The target is an SseB protein N-terminal domain-containing protein from Thomasclavelia.

Target sequence: MIYNYQNNNDLDSLRDILEYLKSNPVYIITKIKISKKRLLTLSKDEIKFLLENPVSIDNKLYFSIFSKKVSKYCLELKLIDYLKLMKKLNVNAIVIDHNLESRLFLSKDTIEYLKYIIAFK

Starting nanobody, numbered sequentially along the chain: QVQLVEYGGGSVQAGGYLRLSCVASGSGVSNFIRGWYRQAPGKERELVASIGSRGDADYADSVKGRFTISRDNAKNTVYLQMNSLKPEDTAVYYCAALNLRRDSEFYWGQGTQVTVSS

Modelled complex:
């Protein structure tokens, strides 16, 4: 599913990926077991301390989310909850499946384009 | 590495038509998603049309039936045919190109002014 859009850049493949991300949970890796509710109430620095697998892209720091469970301490989120977390961290891009074959980086402009594609349907 | 240049902007009376073109330079752009955005004074930039690598297109509700996006991959060019123009279509029109592979690439043109007089 995520693999298909990487090869085609066609709108139907893109909509399939967006529908998948909307309909399925994503996972973040944490250093300790923690609930979604508690994580979203923490300060920016506390959140950064608790997240695993930092990724540097263009001198900005990100923490990847995953399309499936990959670690003992994985927090399941809906995409909307992840976007709320990223807003708190002042991060406007998404990294999915870092170091996996299905890796996807969505820049700010790409995310805004994707919001329009959803609205067109 | 990819540059986009818009052509075809100008002034037209309401009910008229214009055709915008966006010429891309750089390798691989024939496989990119292409789009047209517009920004009216005091408003946020909005996507009005996009076209995928296979020629599949989508449109904002405000332009459906009046605007048509198309691409000519041999010329690395996308077009926006704008028919039945209204004063509310007045804006700077920007083309964009997006490659969703691995570390997605997003490129903007400089913009071209479209003015529709009543």
């Amino acid at each position: 599913m995520i693999y298909n859009y990487q090869n085609n850049n066609d709108l139907d493949s893109l909509r399939d990926i967006l529908e998948y991300l909307k309909s399925n949970p994503v996972y973040i890796i944490t250093k300790i077991k923690i609930s979604k509710k508690r994580l979203l109430t923490l300060s920016k620095d506390e959140i950064k301390f608790l997240l695993e697998n930092p990724v540097s892209i263009d001198n900005k720091l990100y923490f990847s989310i995953f399309s499936k469970k990959v670690s003992k301490y994985c927090l399941e989120l809906k995409l909307i909850d992840y976007l709320k977390l990223m807003k708190k961290l002042n991060v406007n891009a998404i990294v999915i499946d870092h170091n996996l074959e299905s890796r996807l980086f969505l820049s700010k402009d790409t995310i805004e384009y994707l919001k329009y594609i959803i609205a067109f349907k | 590495q990819v540059q986009l240049v818009e052509y075809g902007g100008g002034s037209v009376q309401a009910g008229g038509y214009l055709r915008l073109s966006c010429v891309a330079s750089g390798s691989g752009v024939s496989n990119f998603i292409r789009g047209w955005y517009r920004q009216a004074p005091g408003k946020e930039r909005e996507l009005v049309a996009s076209i995928g690598s296979r020629g599949d297109a989508d449109y904002a509700d405000s332009v459906k039936g009046r605007f048509t996006i198309s691409r000519d991959n041999a010329k690395n060019t996308v077009y926006l045919q704008m028919n039945s123009l209204k004063p509310e279509d007045t804006a700077v029109y920007y083309c964009a190109a997006l490659n969703l592979r691995r570390d997605s690439e997003f490129y903007w043109g400089q913009g071209t002014q479209v003015t529709v007089s009543s």

Every structure and outcome here was computed, with a prediction model's interface score standing in for a laboratory measurement.

## Trial 1: Position 104

Swapping Ser104 to Asn in CDR3 was predicted to be harmless. The serine had hydrogen-bonded to the target's Thr110 and Phe105 backbone, whereas asparagine simply rested against Phe105. Those bonds were apparently replaceable, and the starting design remained the current lead.

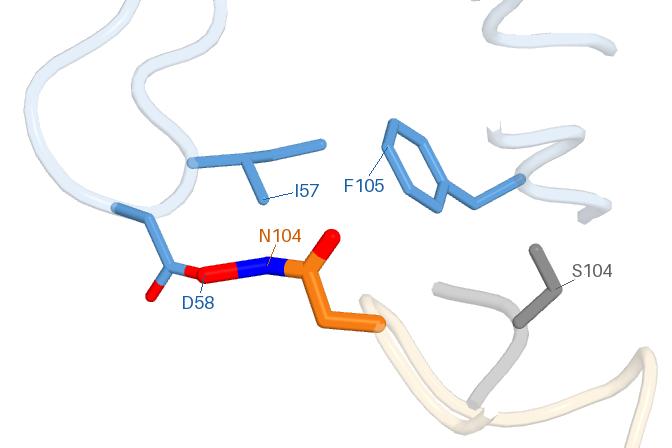
Ser104 to Asn near target Ile57, Asp58 and Phe105, with the old binder overlaid on the new pose, the old side chain gray, the new one orange and target residues blue. Only one of the repeated predictions is pictured each time, with dashes for its possible hydrogen bonds; only those that persist from model to model count as bonds in the text.

## Trial 2: Position 103

Predicted affinity fell when Asp103 in CDR3 was changed to Tyr. The aspartate had formed a salt bridge with the target's Arg103, while tyrosine packed on the target's Phe105. That aromatic contact seems to have been too little compensation for the lost charge pair.

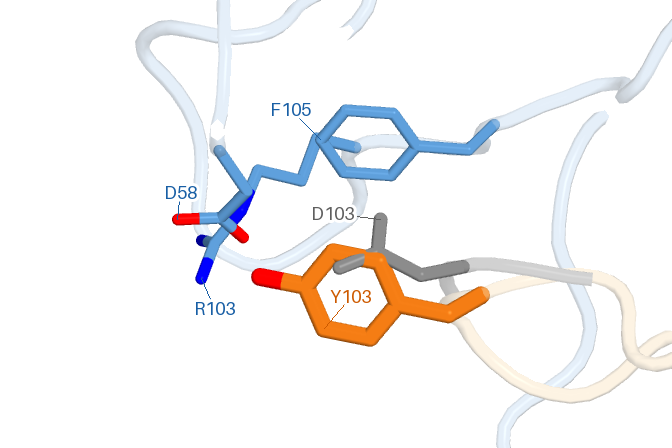
Asp103 to Tyr, with target Asp58, Arg103 and Phe105.

## Trial 3: Positions 53 and 104

Ser53 to Arg in CDR2, together with Ser104 to Asp in CDR3, made the modelled interaction stronger. Arg53 kept the serine's contacts with target Asn9, traded a hydrogen bond to Asn8 for one to Asn7, and added a salt bridge with the target's Asp10.

Asp104 still hydrogen-bonded to target Phe105 and Thr110, but also packed on Leu106 and Ser107 and bonded to the latter. Either the new charge pair or the wider polar network could explain the gain. Both swaps were carried forward in the current lead.

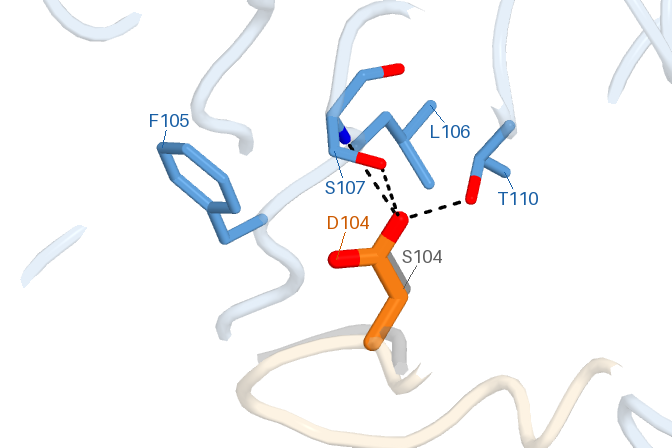
Ser104 to Asp, with target Phe105, Leu106, Ser107 and Thr110.

## Trial 4: Positions 59 and 99

With Tyr59 to Arg in CDR2 and Asn99 to Asp in CDR3, the design was expected to be a weaker binder. Position 59 only grazed target Phe120 in either form, and position 99 kept its hydrogen bond to target Asn9. Elsewhere, the binder's Arg53 lost its salt bridge with target Asp10. That may have mattered, but the local contacts do not show which swap was responsible.

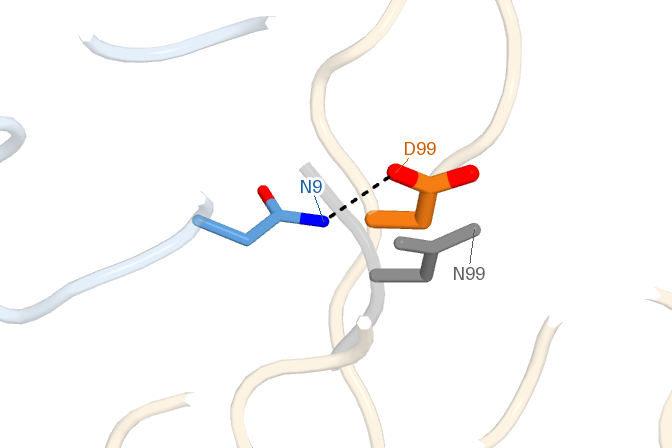
Asn99 to Asp, with target Asn9.

## Trial 5: Positions 101 and 104

Two CDR3 swaps, Arg101 to Gly and Asp104 back to Ser, left predicted affinity about level. Arg101 had only brushed target Leu104, and glycine made a backbone hydrogen bond with target Phe105. Ser104 bonded to the backbone of target Phe105 and Ser107 but lacked the aspartate's packing and its bond to Thr110. Gains and losses may have cancelled, and the current lead stood.

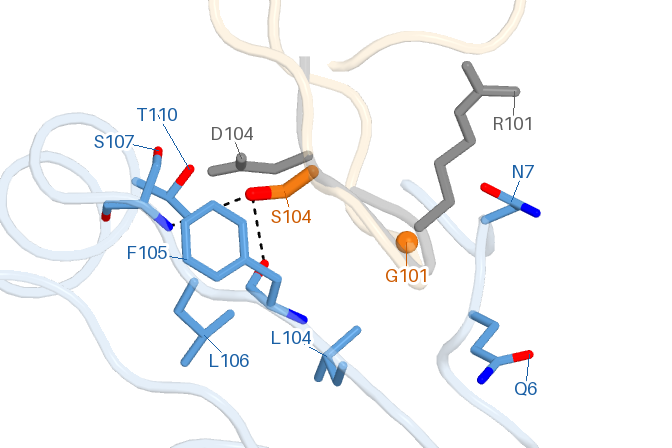
Asp104 to Ser and Arg101 to Gly, with target Gln6, Asn7, Leu104, Phe105, Leu106, Ser107 and Thr110.

## Trial 6: Position 103

Changing Asp103 to Leu was predicted to be helpful. The pose shifted, and the salt bridge with target Arg103 gave way to packing against the target's Tyr5, Leu14, Leu104, Leu106 and Thr110. The leucine's backbone also hydrogen-bonded to target Ser107 and Thr110.

Burying a nonpolar side chain in this largely hydrophobic pocket probably outweighed the lost charge pair. Tyrosine had given up the same salt bridge without entering the pocket, perhaps because its rigid ring and polar tip fitted poorly. Leu103 joined the current lead.

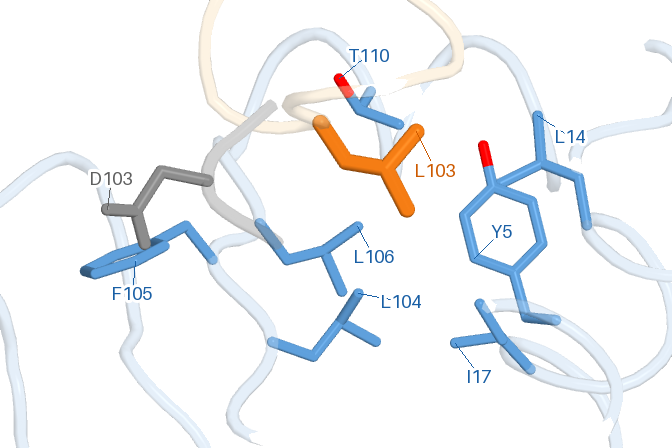
Asp103 to Leu, with the old binder overlaid on the new pose and target Tyr5, Leu14, Ile17, Leu104, Phe105, Leu106 and Thr110.

## Trial 7: Position 106

The swap of Phe106 to Asn in CDR3 was predicted to be very harmful. The phenyl ring had lain against Asp109 and Thr110 on a target helix. With asparagine, the model could not place the binder confidently, so no new contacts can be trusted. A small polar amide was probably a poor substitute for that broad nonpolar surface.

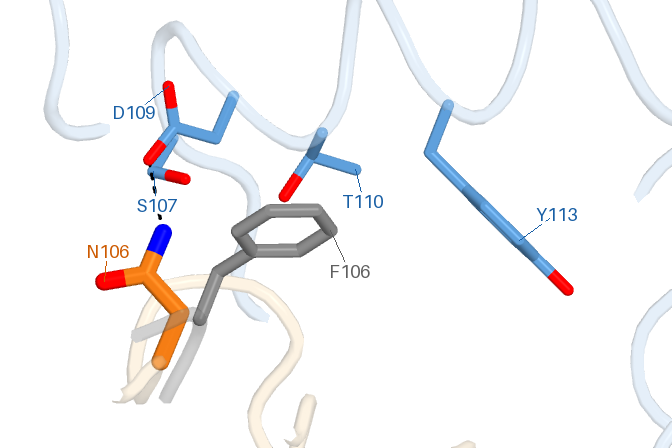
Phe106 to Asn, with target Ser107, Asp109, Thr110 and Tyr113.

## Trial 8: Position 34

Arg34 to Met in CDR1 made no real difference to the modelled interaction. Neither side chain touched the target consistently, which probably explains why removing the charge mattered so little. The swap was not kept.

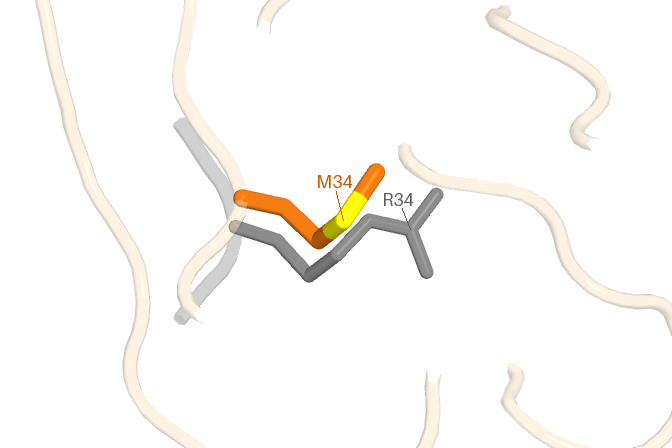
Arg34 to Met, with no target residue close enough to draw.

## Trial 9: Position 50

Replacing Ser50 with Pro in CDR2 gave a design that was inferior by the score. Serine had both packed on and hydrogen-bonded to target Tyr113. Proline packed more widely, on the target's Leu11, Tyr113 and Phe120, but had no hydroxyl to make the bond. Its ring also constrains the backbone, and either effect may have outweighed the extra packing.

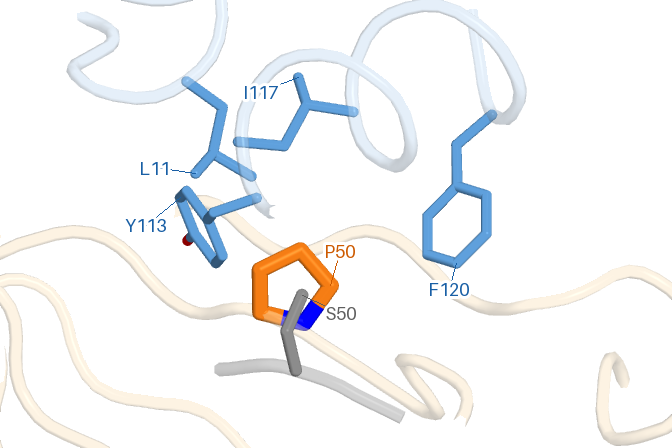
Ser50 to Pro, with target Leu11, Tyr113, Ile117 and Phe120.

## Trial 10: Position 106

When Phe106 was changed to Leu, predicted affinity fell sharply. Leucine still touched target Asp109, but packed on Tyr113 in place of Thr110. Farther along that helix, the binder's framework residues Arg45 and Glu46 lost their contacts with target Tyr116. Taken with the asparagine result, this suggests that the position needs the size or flatness of an aromatic ring as well as its nonpolar character.

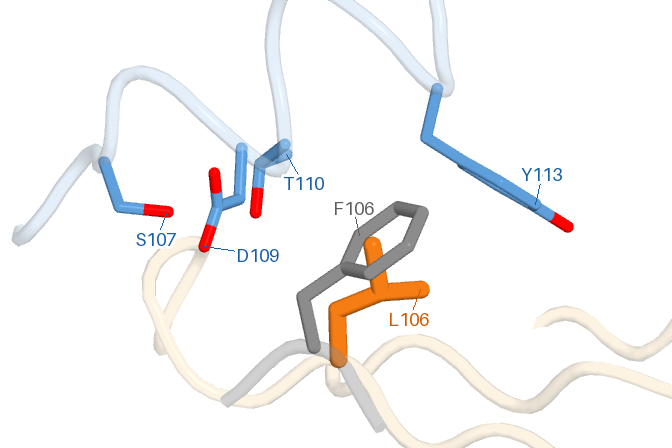
Phe106 to Leu, with target Ser107, Asp109, Thr110 and Tyr113.

## Trial 11: Position 53

The swap of Arg53 to Thr was predicted to be neutral. In the current lead's shifted pose, the arginine hydrogen-bonded to the backbone of target Asn8 and Asn9, while threonine made no consistent contact. Those bonds to a target loop evidently contributed little at this stage. Arg53 stayed.

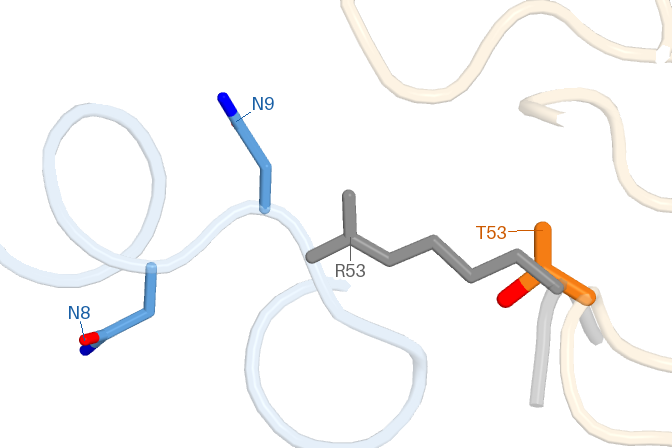
Arg53 to Thr, with target Asn8 and Asn9.

## Trial 12: Position 102

The modelled interaction became much weaker with Arg102 changed to Ile in CDR3. Arginine had hydrogen-bonded to target Tyr62 and packed on Phe105, whereas isoleucine only skimmed the target's Gln6, Arg103 and Phe105. The pose shifted, and the binder's Leu100 and Leu103 lost contacts with target Tyr5. Arginine's long reach and polar tip may have helped to hold the loop in place.

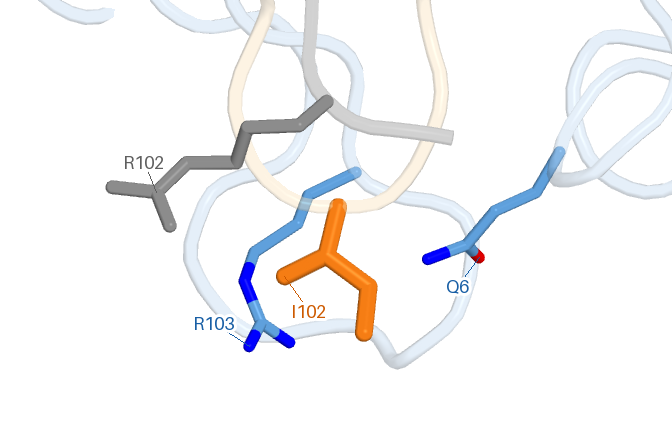
Arg102 to Ile, with the old binder overlaid on the new pose and target Gln6 and Arg103.

## Trial 13: Position 98

Leu98 to Asn in CDR3 was expected to make a far weaker binder. The leucine had packed on target Thr110 and Tyr113, and without it the model found no reliable arrangement for the complex. Asparagine is similar in size, so the likely problem was burying a polar group where a nonpolar one had sat.

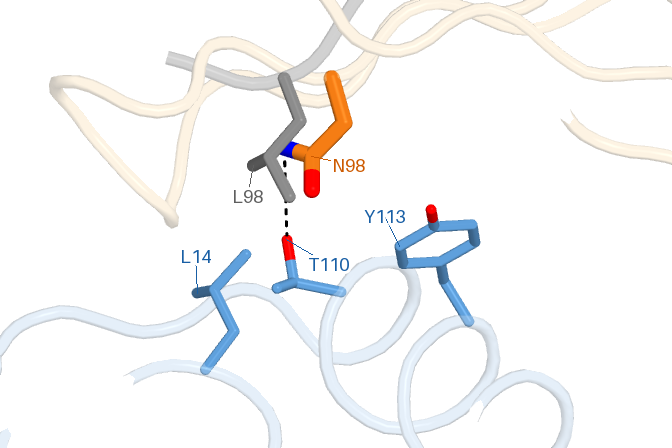
Leu98 to Asn, with target Leu14, Thr110 and Tyr113.

## Trial 14: Position 103

Predicted affinity rose with the swap of Leu103 to Met. Methionine kept the packing on target Leu14, Leu104 and Leu106 and the backbone bond to Thr110. It gave up contacts with target Tyr5 and Ser107 but reached Tyr3 and Ile17, suggesting that a longer, flexible chain filled the pocket better.

Other contacts rearranged too: the binder's Arg53 now engaged target Tyr5, and its Ile33 packed on target Asp10 and Leu14. This design became the current lead.

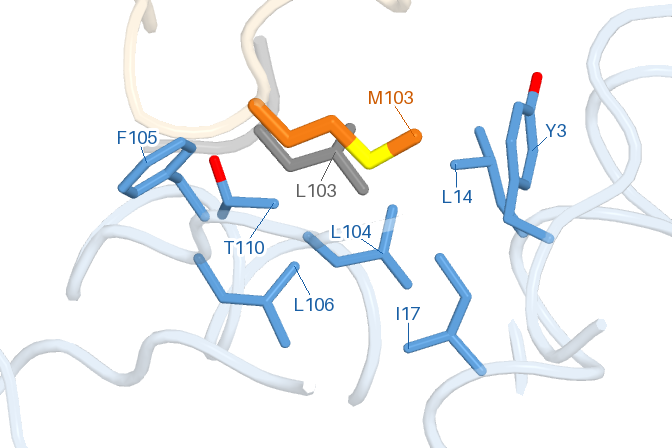
Leu103 to Met, with target Tyr3, Leu14, Ile17, Leu104, Phe105, Leu106 and Thr110.

## Trial 15: Positions 58 and 102

Combining Asp58 to Glu in CDR2 with Arg102 to Ser in CDR3 was predicted to be strongly harmful. Glu58 preserved the salt bridge with target Arg15 and the packing on Phe120. It also touched target Leu11, but came close to the like charge of Asp12.

Arg102 had packed on target Phe105 and formed a salt bridge with the target's own Asp58, while serine scarcely reached Phe105. Losing the arginine is a plausible cause, given the isoleucine result, though the paired swaps cannot be separated.

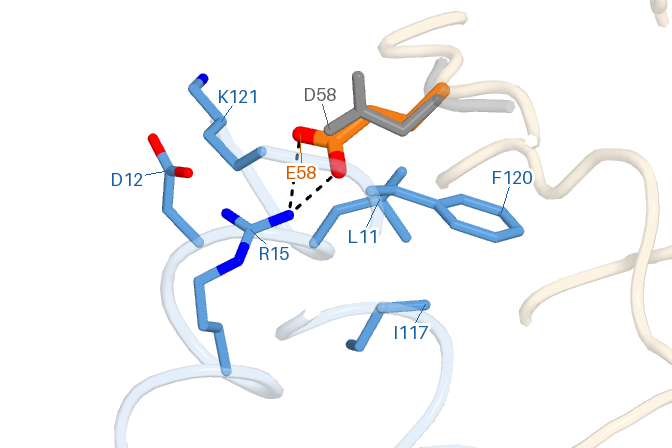
Asp58 to Glu, with target Leu11, Asp12, Arg15, Ile117, Phe120 and Lys121.

## Trial 16: Position 53

Changing Arg53 to Lys left the design far inferior by the score. In the current lead, arginine packed on and hydrogen-bonded to target Tyr5 and Asp10, and formed a salt bridge with the latter. Lysine kept the charge but made no lasting contact.

Arginine's flat guanidinium group can donate hydrogen bonds in more directions than lysine's amine, which may have suited this site. Threonine had been tolerated before Met103 arrived, so the arginine's importance probably depended on these newer contacts.

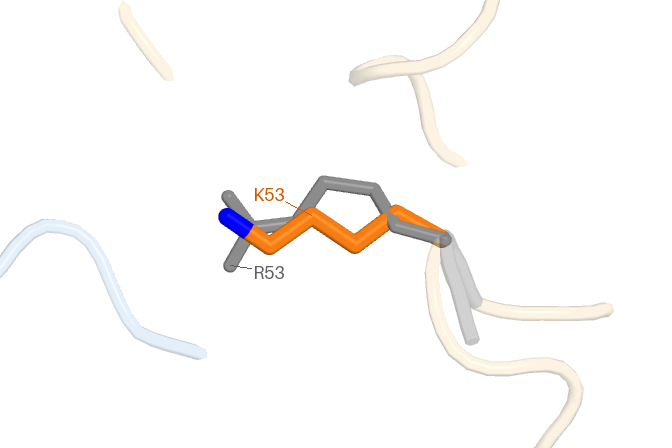
Arg53 to Lys, with the old binder overlaid on the new pose and no target residue close enough to draw.

## The final design

The best design came from trial 14 and carried Ser53 to Arg, Asp103 to Met and Ser104 to Asp. Its interface was modelled with confidence, and it was expected to be a much stronger binder than the starting nanobody.

Final sequence: QVQLVEYGGGSVQAGGYLRLSCVASGSGVSNFIRGWYRQAPGKERELVASIGRRGDADYADSVKGRFTISRDNAKNTVYLQMNSLKPEDTAVYYCAALNLRRMDEFYWGQGTQVTVSS

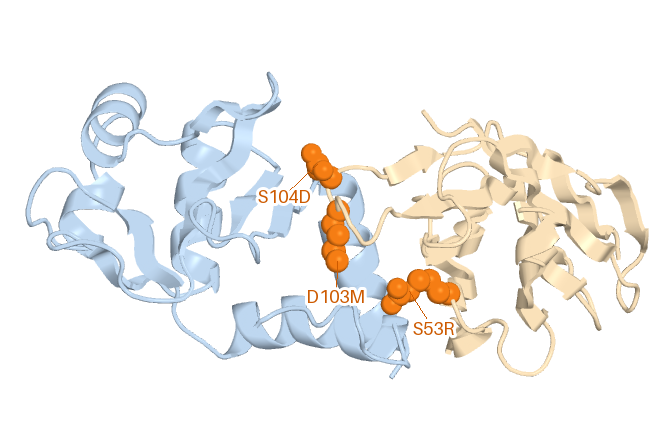
The whole final complex, with the target pale blue, the binder pale orange and the side chains that differ from the start as orange spheres.

## What this target wants

The predictions favor a flexible, nonpolar side chain at binder position 103, reaching the pocket lined by target Tyr3, Leu14, Ile17, Leu104 and Leu106. Methionine led leucine there, and both outscored aspartate and tyrosine. Against the target helix bearing Asp109, Thr110 and Tyr113, they favor a nonpolar Leu98, an aromatic Phe106 and a hydrogen-bonding Ser50. The binder's framework also contacted target Tyr116 and Phe120, though those binder positions were never varied.

Around this core, the model prefers arginine at binder position 102, beside target Phe105 and Asp58, and in the final pose at position 53, beside target Tyr5 and Asp10. Binder positions 34 and 104 appeared more forgiving. The predictions argue against asparagine at 98 or 106, leucine at 106, proline at 50 and shorter, uncharged side chains at 102. They also warn against trading Arg53 for lysine on the assumption that charge alone is enough.